Interviewer: How does a small helical binder grip a surface that mixes arginines, acidic side chains and small nonpolar patches? That is the problem on the urease accessory protein UreE from Rhodocyclales.

The target sequence, possibly a single domain, is: MLILNRRSDRPASDSVSLDYDERKRSRLKVTLASGQDAGIFLERGEHLHGGDKLAAEDESAVVEIHAAPEALIEAVATSPLLFARAAYHLGNRHVAVQIVAEPGGGRLRFQADHVLAEMVRGLGCAVSETTAPFEPESGAYSGQHHHAGGPNAPHDPGHGPHRAVPKIHQFRSH

The starting minibinder, 65 residues long, is: QTPSPIFIAMTALQRVKRAARRAGFDDDDLAGDGEYYNDSPLARAFRRLIRALKRLLRRLERAAQ

Structure prediction before any mutation:
């Protein structure tokens, strides 16, 4: 079994198709397009996107990640205001949303949910079901630095770099 | 008029996953097959529910064929 544990820019020699929830896993057994079995082992919190490449630990292969088609709801907004309102209400519900801007409005895609479909329809969007790759927007405040240095980077003894959110009004939370 | 049973079950699955993520469980915690997954009683409850909904979806898909 190949061990895929590092990012690479080299040309891919193999591939694997994963849906959005699978691309958020830090540990996952997969069967590559070639039929070769592999294990993905990444730092928790890393997300894979279509086109990302992982190198095998023994340098024997580079595997490209493809975003697998999956069941989505598409909401089409025909005005910029409707587009903004739909995105706002989906964001308030912590829904992962793929945003496609178009002249005069845009399209919003999310994982199938009839309650959300009815909500955006009630706002005025045209709603349909579609099967497509899903690449939602990343969170604006979730932009933790991802290590370019790989898994051997030094870290604090005892605990990782993430800590409880400091209380409001405390100048020093360390 | 009313959503299909498959669409209702898919909705339930997505809403359970979103609730688990808001409670601080990531997709590795929800799968329970990773080396360092969270095994608290709450995590186990979410995994059970997700597995049950996936089984229901498979049965509904089979019945629709």

Designer: Every structure, gain, loss and tie here is a computational estimate, with nothing measured. The binder's first helix lies along target residues Gln111 to Val115 and reaches target Asp21. Its acidic second helix and flanking loops face target Lys24, Arg25, Arg27 and Arg44. Each candidate makes replacements in the binder and is compared with the baseline, the best design so far.

Interviewer: What happens with P3S, A31D and D33Y?

Designer: The calculation strongly disfavors them. In the baseline, binder Pro3 rests on target His114, while binder Ala31 touches target Arg25 and binder Asp33 forms a salt bridge with it. Tyrosine cannot supply that charge, but the candidate has no reliable pose, so the cause is uncertain.

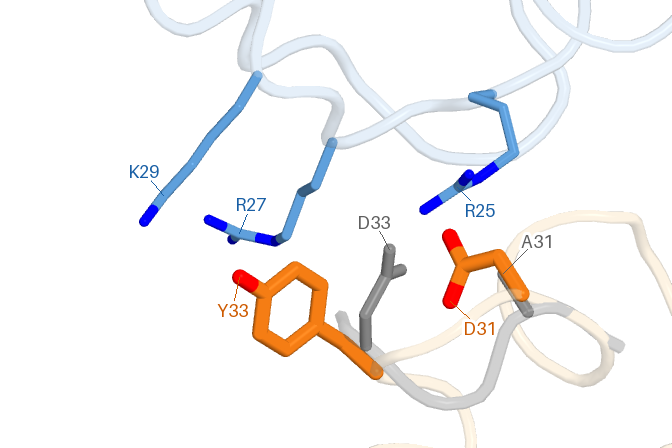
D33Y and A31D overlaid on the baseline pose near target Arg25, Arg27 and Lys29, with old side chains gray, new ones orange and target residues blue. In every panel, a dashed line is a polar contact in that particular model; a bond that most other predictions lack is treated as absent in the text.

Interviewer: And D26E with D33E?

Designer: Computed binding falls sharply, with no dependable pose. The original aspartates pair with target Arg44 and Arg25, respectively. Glutamate keeps the charge but adds a carbon, so reach may matter at one or both positions.

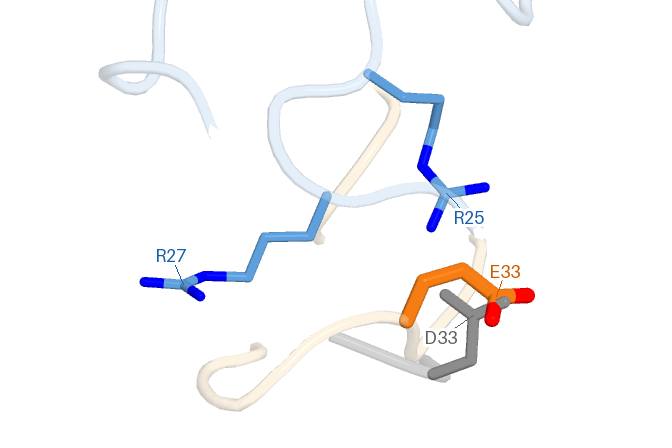
D33E overlaid on the baseline pose beside target Arg25 and Arg27.

Interviewer: What about Y36F and Y37L?

Designer: They bring a large predicted loss and an uncertain placement. Binder Tyr36 hydrogen-bonds to target Arg44 through its backbone, which phenylalanine also has, and binder Tyr37 only grazes that arginine. The contacts don't explain this result.

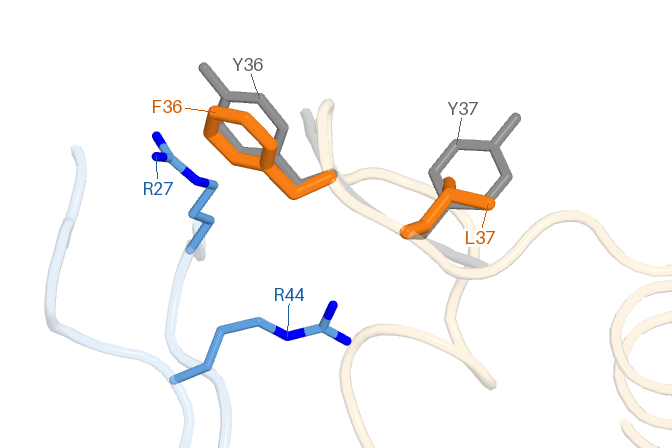
Y36F and Y37L overlaid on the baseline pose near target Arg27 and Arg44.

Interviewer: How do T11Y, D26V and D28E fare?

Designer: The modelled interface deteriorates badly, and the binder sits differently. Binder Tyr11 keeps threonine's hydrogen bond to the target His114 backbone, but neither Val26 nor Glu28 holds a steady contact. The aspartates they replace both pair with target Arg44, and binder Asp28 also bonds to target Arg25 and Ser26. Losing that network plausibly contributes.

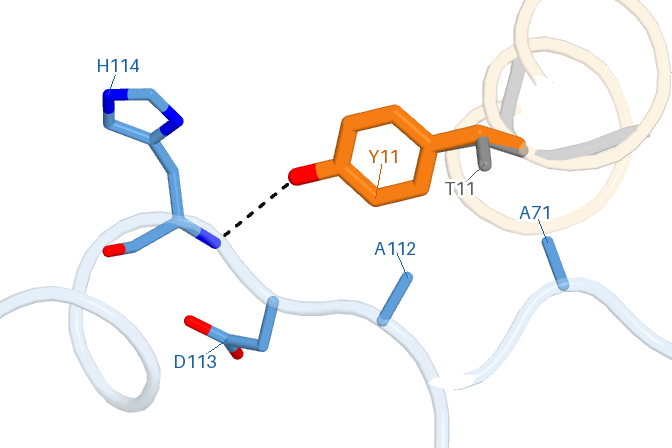
T11Y near target Ala71, Ala112, Asp113 and His114, with the old binder overlaid on the new pose.

Interviewer: Suppose the replacements are Q14M, R18D and E35D.

Designer: That candidate is far inferior by the score and cannot be placed reliably. In the baseline, binder Gln14 touches target Gln111, binder Arg18 pairs with target Asp113, and binder Glu35 with target Arg27. R18D probably turns an attraction into a repulsion.

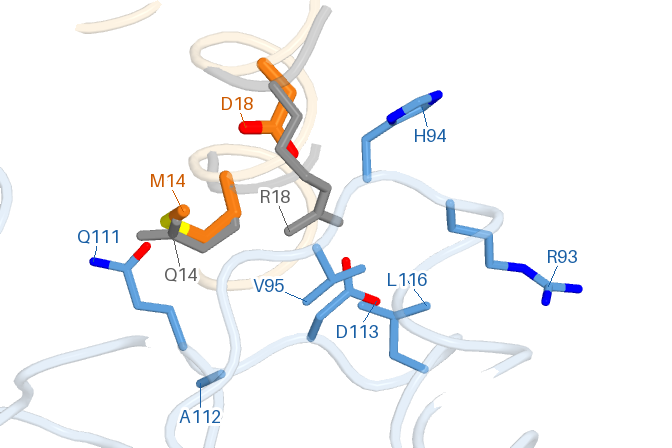
R18D and Q14M among target Arg93 to Val95, Gln111 to Asp113, and Leu116.

Interviewer: What do R22Y, D26Q and A31V do?

Designer: Computed binding drops steeply, leaving no trustworthy pose. Binder Arg22 and Ala31 originally lie against target His94 and Arg25, where bulkier shapes might fit poorly. Glutamine also lacks the charge that binder Asp26 offers target Arg44.

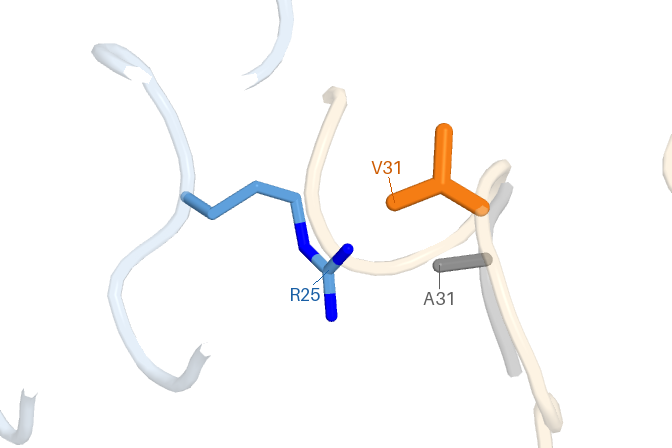
A31V overlaid on the baseline pose beside target Arg25.

Interviewer: And R18L, R21L and D27G?

Designer: The predicted loss is large, and the pose is unresolved. These replacements remove the binder's salt bridges to target Asp113, Asp21 and Lys24, respectively. Glycine may also loosen the second helix.

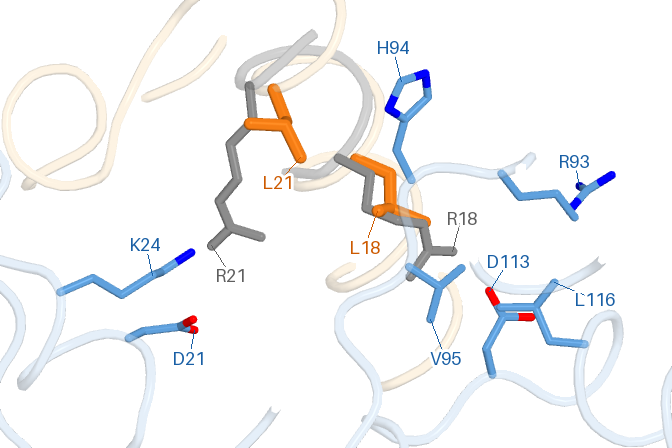
R18L and R21L near target Asp21, Lys24, Arg93 to Val95, Asp113 and Leu116.

Interviewer: Where do A23L and E35P lead?

Designer: They are heavily disfavored by the calculation, with no settled pose. Binder Ala23 has no steady target contact, while proline gives up the salt bridge from binder Glu35 to target Arg27. Whether that accounts for the loss is unclear.

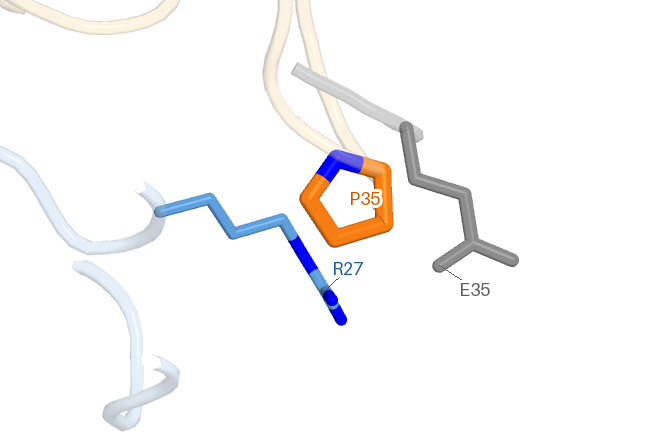
E35P overlaid on the baseline pose beside target Arg27.

Interviewer: What about M10V, T11S and A23L?

Designer: Computed binding goes up, and this becomes the baseline. Binder Val10 touches target Ala71 and Ala112, as methionine does. Binder Ser11 keeps the bond to the target His114 backbone and adds one to its side chain, which may help. Binder Leu23 stays off the target. The pose shifts and sheds some packing, including that of binder Pro3 and Arg18, and no single replacement can take the credit.

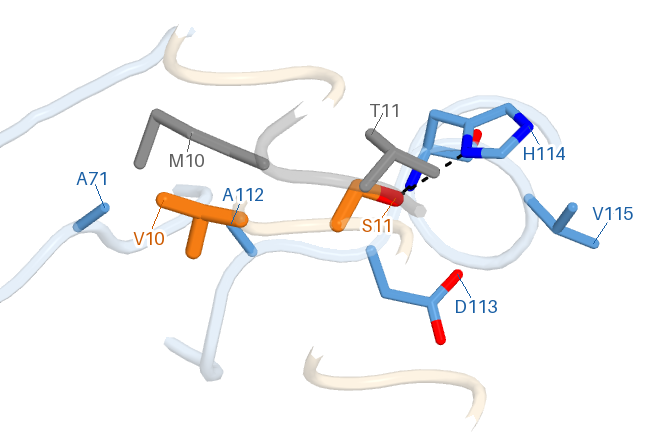
T11S and M10V near target Ala71 and Ala112 to Val115.

Interviewer: How do R21E and Y37L compare with that?

Designer: They are much inferior by the score. Binder Leu37 gains contact with target Arg44, but Glu21 loses arginine's salt bridge to target Asp21, whose charge presumably repels it. In the shifted pose, binder Gln14 bonds to that aspartate, while binder Ser11 loses its bond to the target His114 side chain.

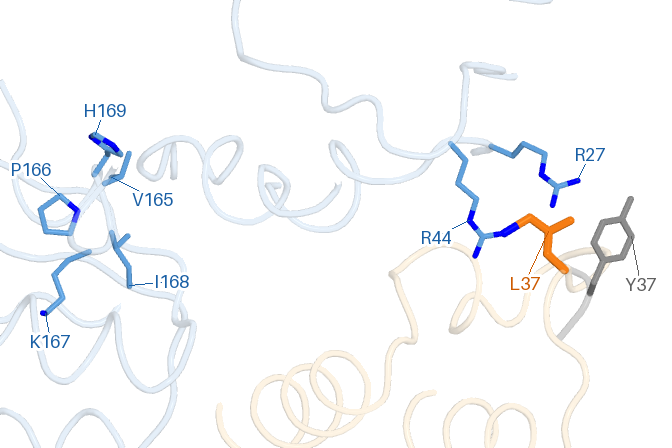
Y37L with target Arg27, Arg44 and Val165 to His169.

Interviewer: And F7L with E35P?

Designer: The modelled interface improves, so both carry forward. Binder Leu7 trades phenylalanine's contacts with target Ile73 and Ala112 for target His114, keeping target Glu129. Binder Pro35 rests against target Arg27, which the glutamate only brushes in the preceding baseline. The pose shifts, and binder Pro3 and Arg18 regain their packing. E35P and A23L, disfavored as a pair earlier, now coexist, so context evidently matters.

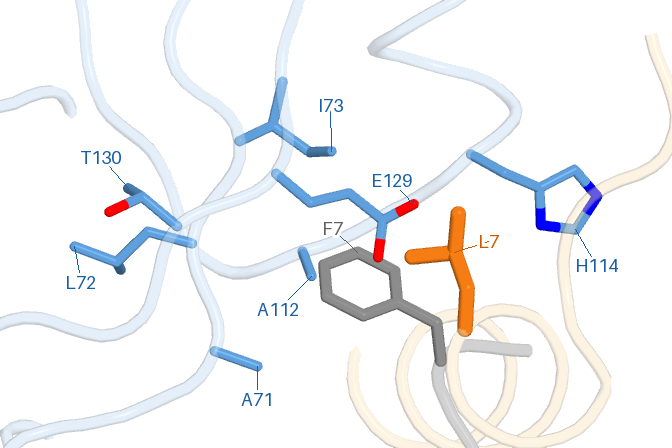
F7L near target Ala71 to Ile73, Ala112, His114, Glu129 and Thr130.

Interviewer: What comes of V10I, Q14H and R22N?

Designer: A predicted gain makes this the new baseline. Binder His14 keeps the contact with target Gln111 and also meets target Ala112, hydrogen-bonding to its backbone. With the pose shifted, binder Ile10 touches target Ala71 instead of Ala112, and binder Asn22 still meets target His94. The added bond is a plausible contributor, though nothing isolates it.

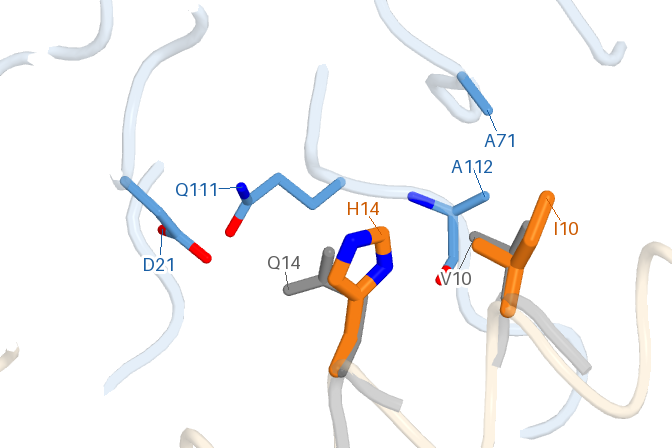
Q14H and V10I near target Asp21, Ala71, Gln111 and Ala112.

Interviewer: What about S11D, D27R and Y37E?

Designer: Computed binding goes far down, with no reliable placement. S11D puts a negative charge beside target Asp113, and D27R puts a positive one by its former partner, target Lys24. Either could repel. Binder Tyr37 has little contact to lose.

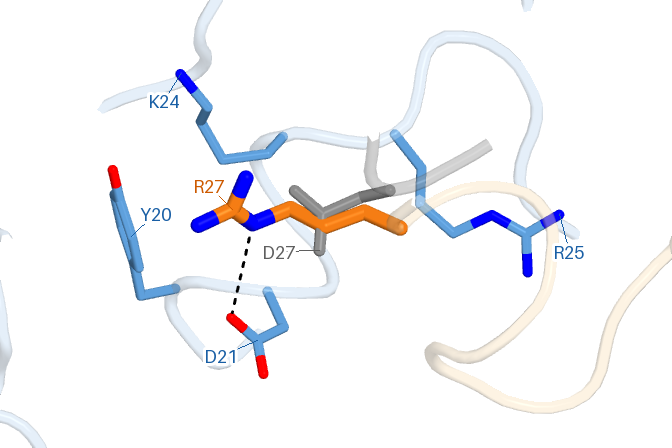
D27R near target Tyr20, Asp21, Lys24 and Arg25.

Interviewer: And I10D, S11M and H14V?

Designer: The calculation disfavors them by a wide margin and finds no convincing pose. Aspartate brings charge to the nonpolar contact with target Ala71, methionine lacks serine's hydroxyl near target His114, and valine's side chain cannot hydrogen-bond to target Ala112. Any of these could be responsible.

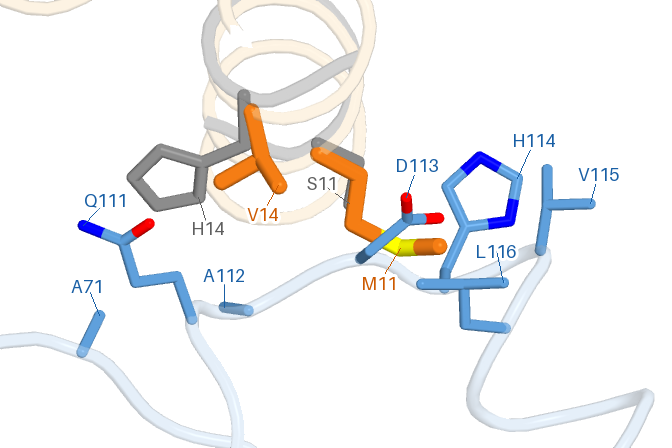
H14V and S11M overlaid on the baseline pose near target Ala71 and Gln111 to Leu116.

Interviewer: How do L7I, R18K and R21H turn out?

Designer: The modelled interface deteriorates severely. In a shifted pose, binder Ile7 loses target His114. Binder Lys18 bonds to the target Arg93 backbone instead of pairing with target Asp113, and binder His21 loses the bridge to target Asp21. Binder Ser11 regains its bond to the target His114 side chain, but binder Asn22 leaves target His94. Positive charge alone apparently doesn't reproduce arginine's geometry.

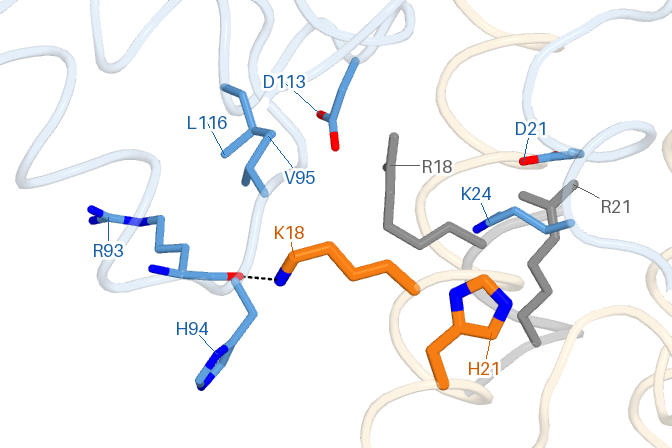
R18K and R21H near target Asp21, Lys24, Arg93 to Val95, Asp113 and Leu116.

Interviewer: What do P3Y, L7D and D28F give?

Designer: They give a large predicted loss and an undetermined pose. Binder Pro3 and Leu7 both touch target His114 in the baseline, and L7D puts an acid near target Glu129. Phenylalanine cannot make binder Asp28's polar bonds to target Arg25, Ser26 and Arg44, another likely cost.

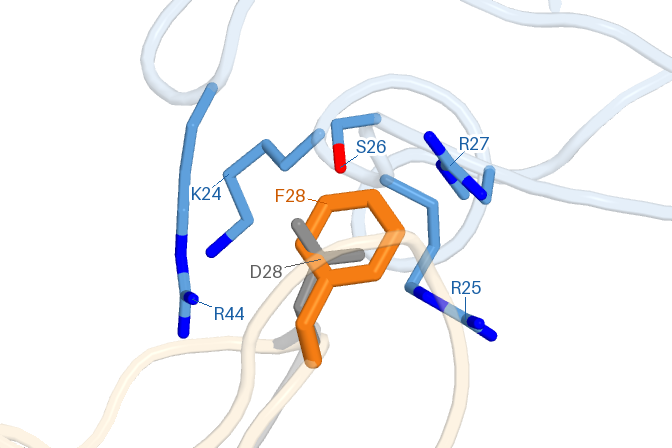
D28F overlaid on the baseline pose near target Lys24 to Arg27 and Arg44.

Interviewer: And I8V, R15A and R21V?

Designer: Computed binding goes down, and the pose shifts. Binder Val8 skims target His114, as isoleucine does. Binder Ala15 loses the salt bridge to target Asp113 and the contact with target Val115, while binder Val21 no longer pairs with target Asp21. The missing bridges are the likeliest explanation.

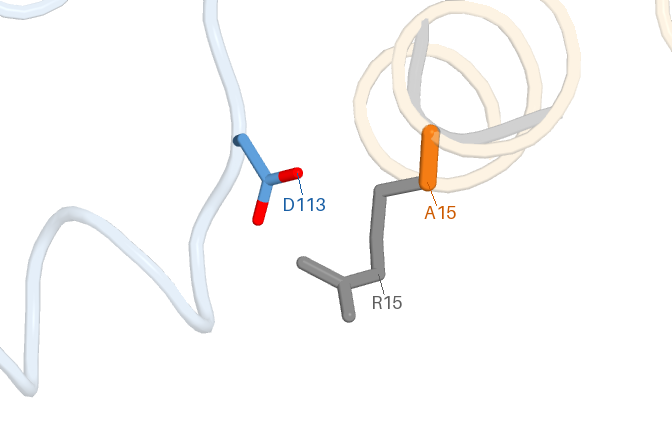
R15A beside target Asp113, with the old binder overlaid on the new pose.

Interviewer: Which design comes out best overall?

Designer: The one carrying F7L, M10I, T11S, Q14H, R22N, A23L and E35P. It is far superior to the start by the score, and its interface is predicted with confidence.

Its sequence is: QTPSPILIAISALHRVKRAARNLGFDDDDLAGDGPYYNDSPLARAFRRLIRALKRLLRRLERAAQ

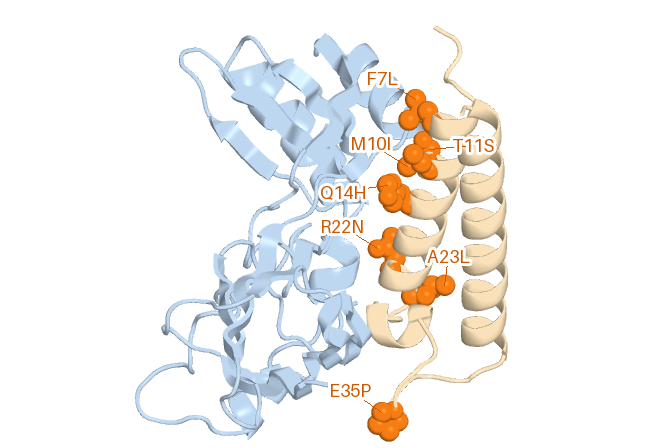
The final complex, with the target pale blue, the binder pale orange and side chains that differ from the start as orange spheres.

Interviewer: So what does this target want from a binder?

Designer: On the first helix, the predictions favor nonpolar Leu7 and Ile10 against target His114 and Ala71, with small, polar Ser11 and the ring of His14 bonding to the target backbone at His114 and Ala112. They favor keeping binder Arg15 and Arg18 for target Asp113, and binder Lys17 and Arg21 for target Asp21.

Farther along, they favor aspartates at binder positions 26 to 29 and 33, facing target Lys24, Arg25 and Arg44, with Asp28 also bonding to target Ser26. Binder Pro35 can rest against target Arg27.

The things to avoid appear to be acids at binder positions 7, 10 and 11, bulk at 11, and disturbed salt bridges, even through swaps that keep the charge. Because the replacements come in groups, each preference for a single position remains an inference.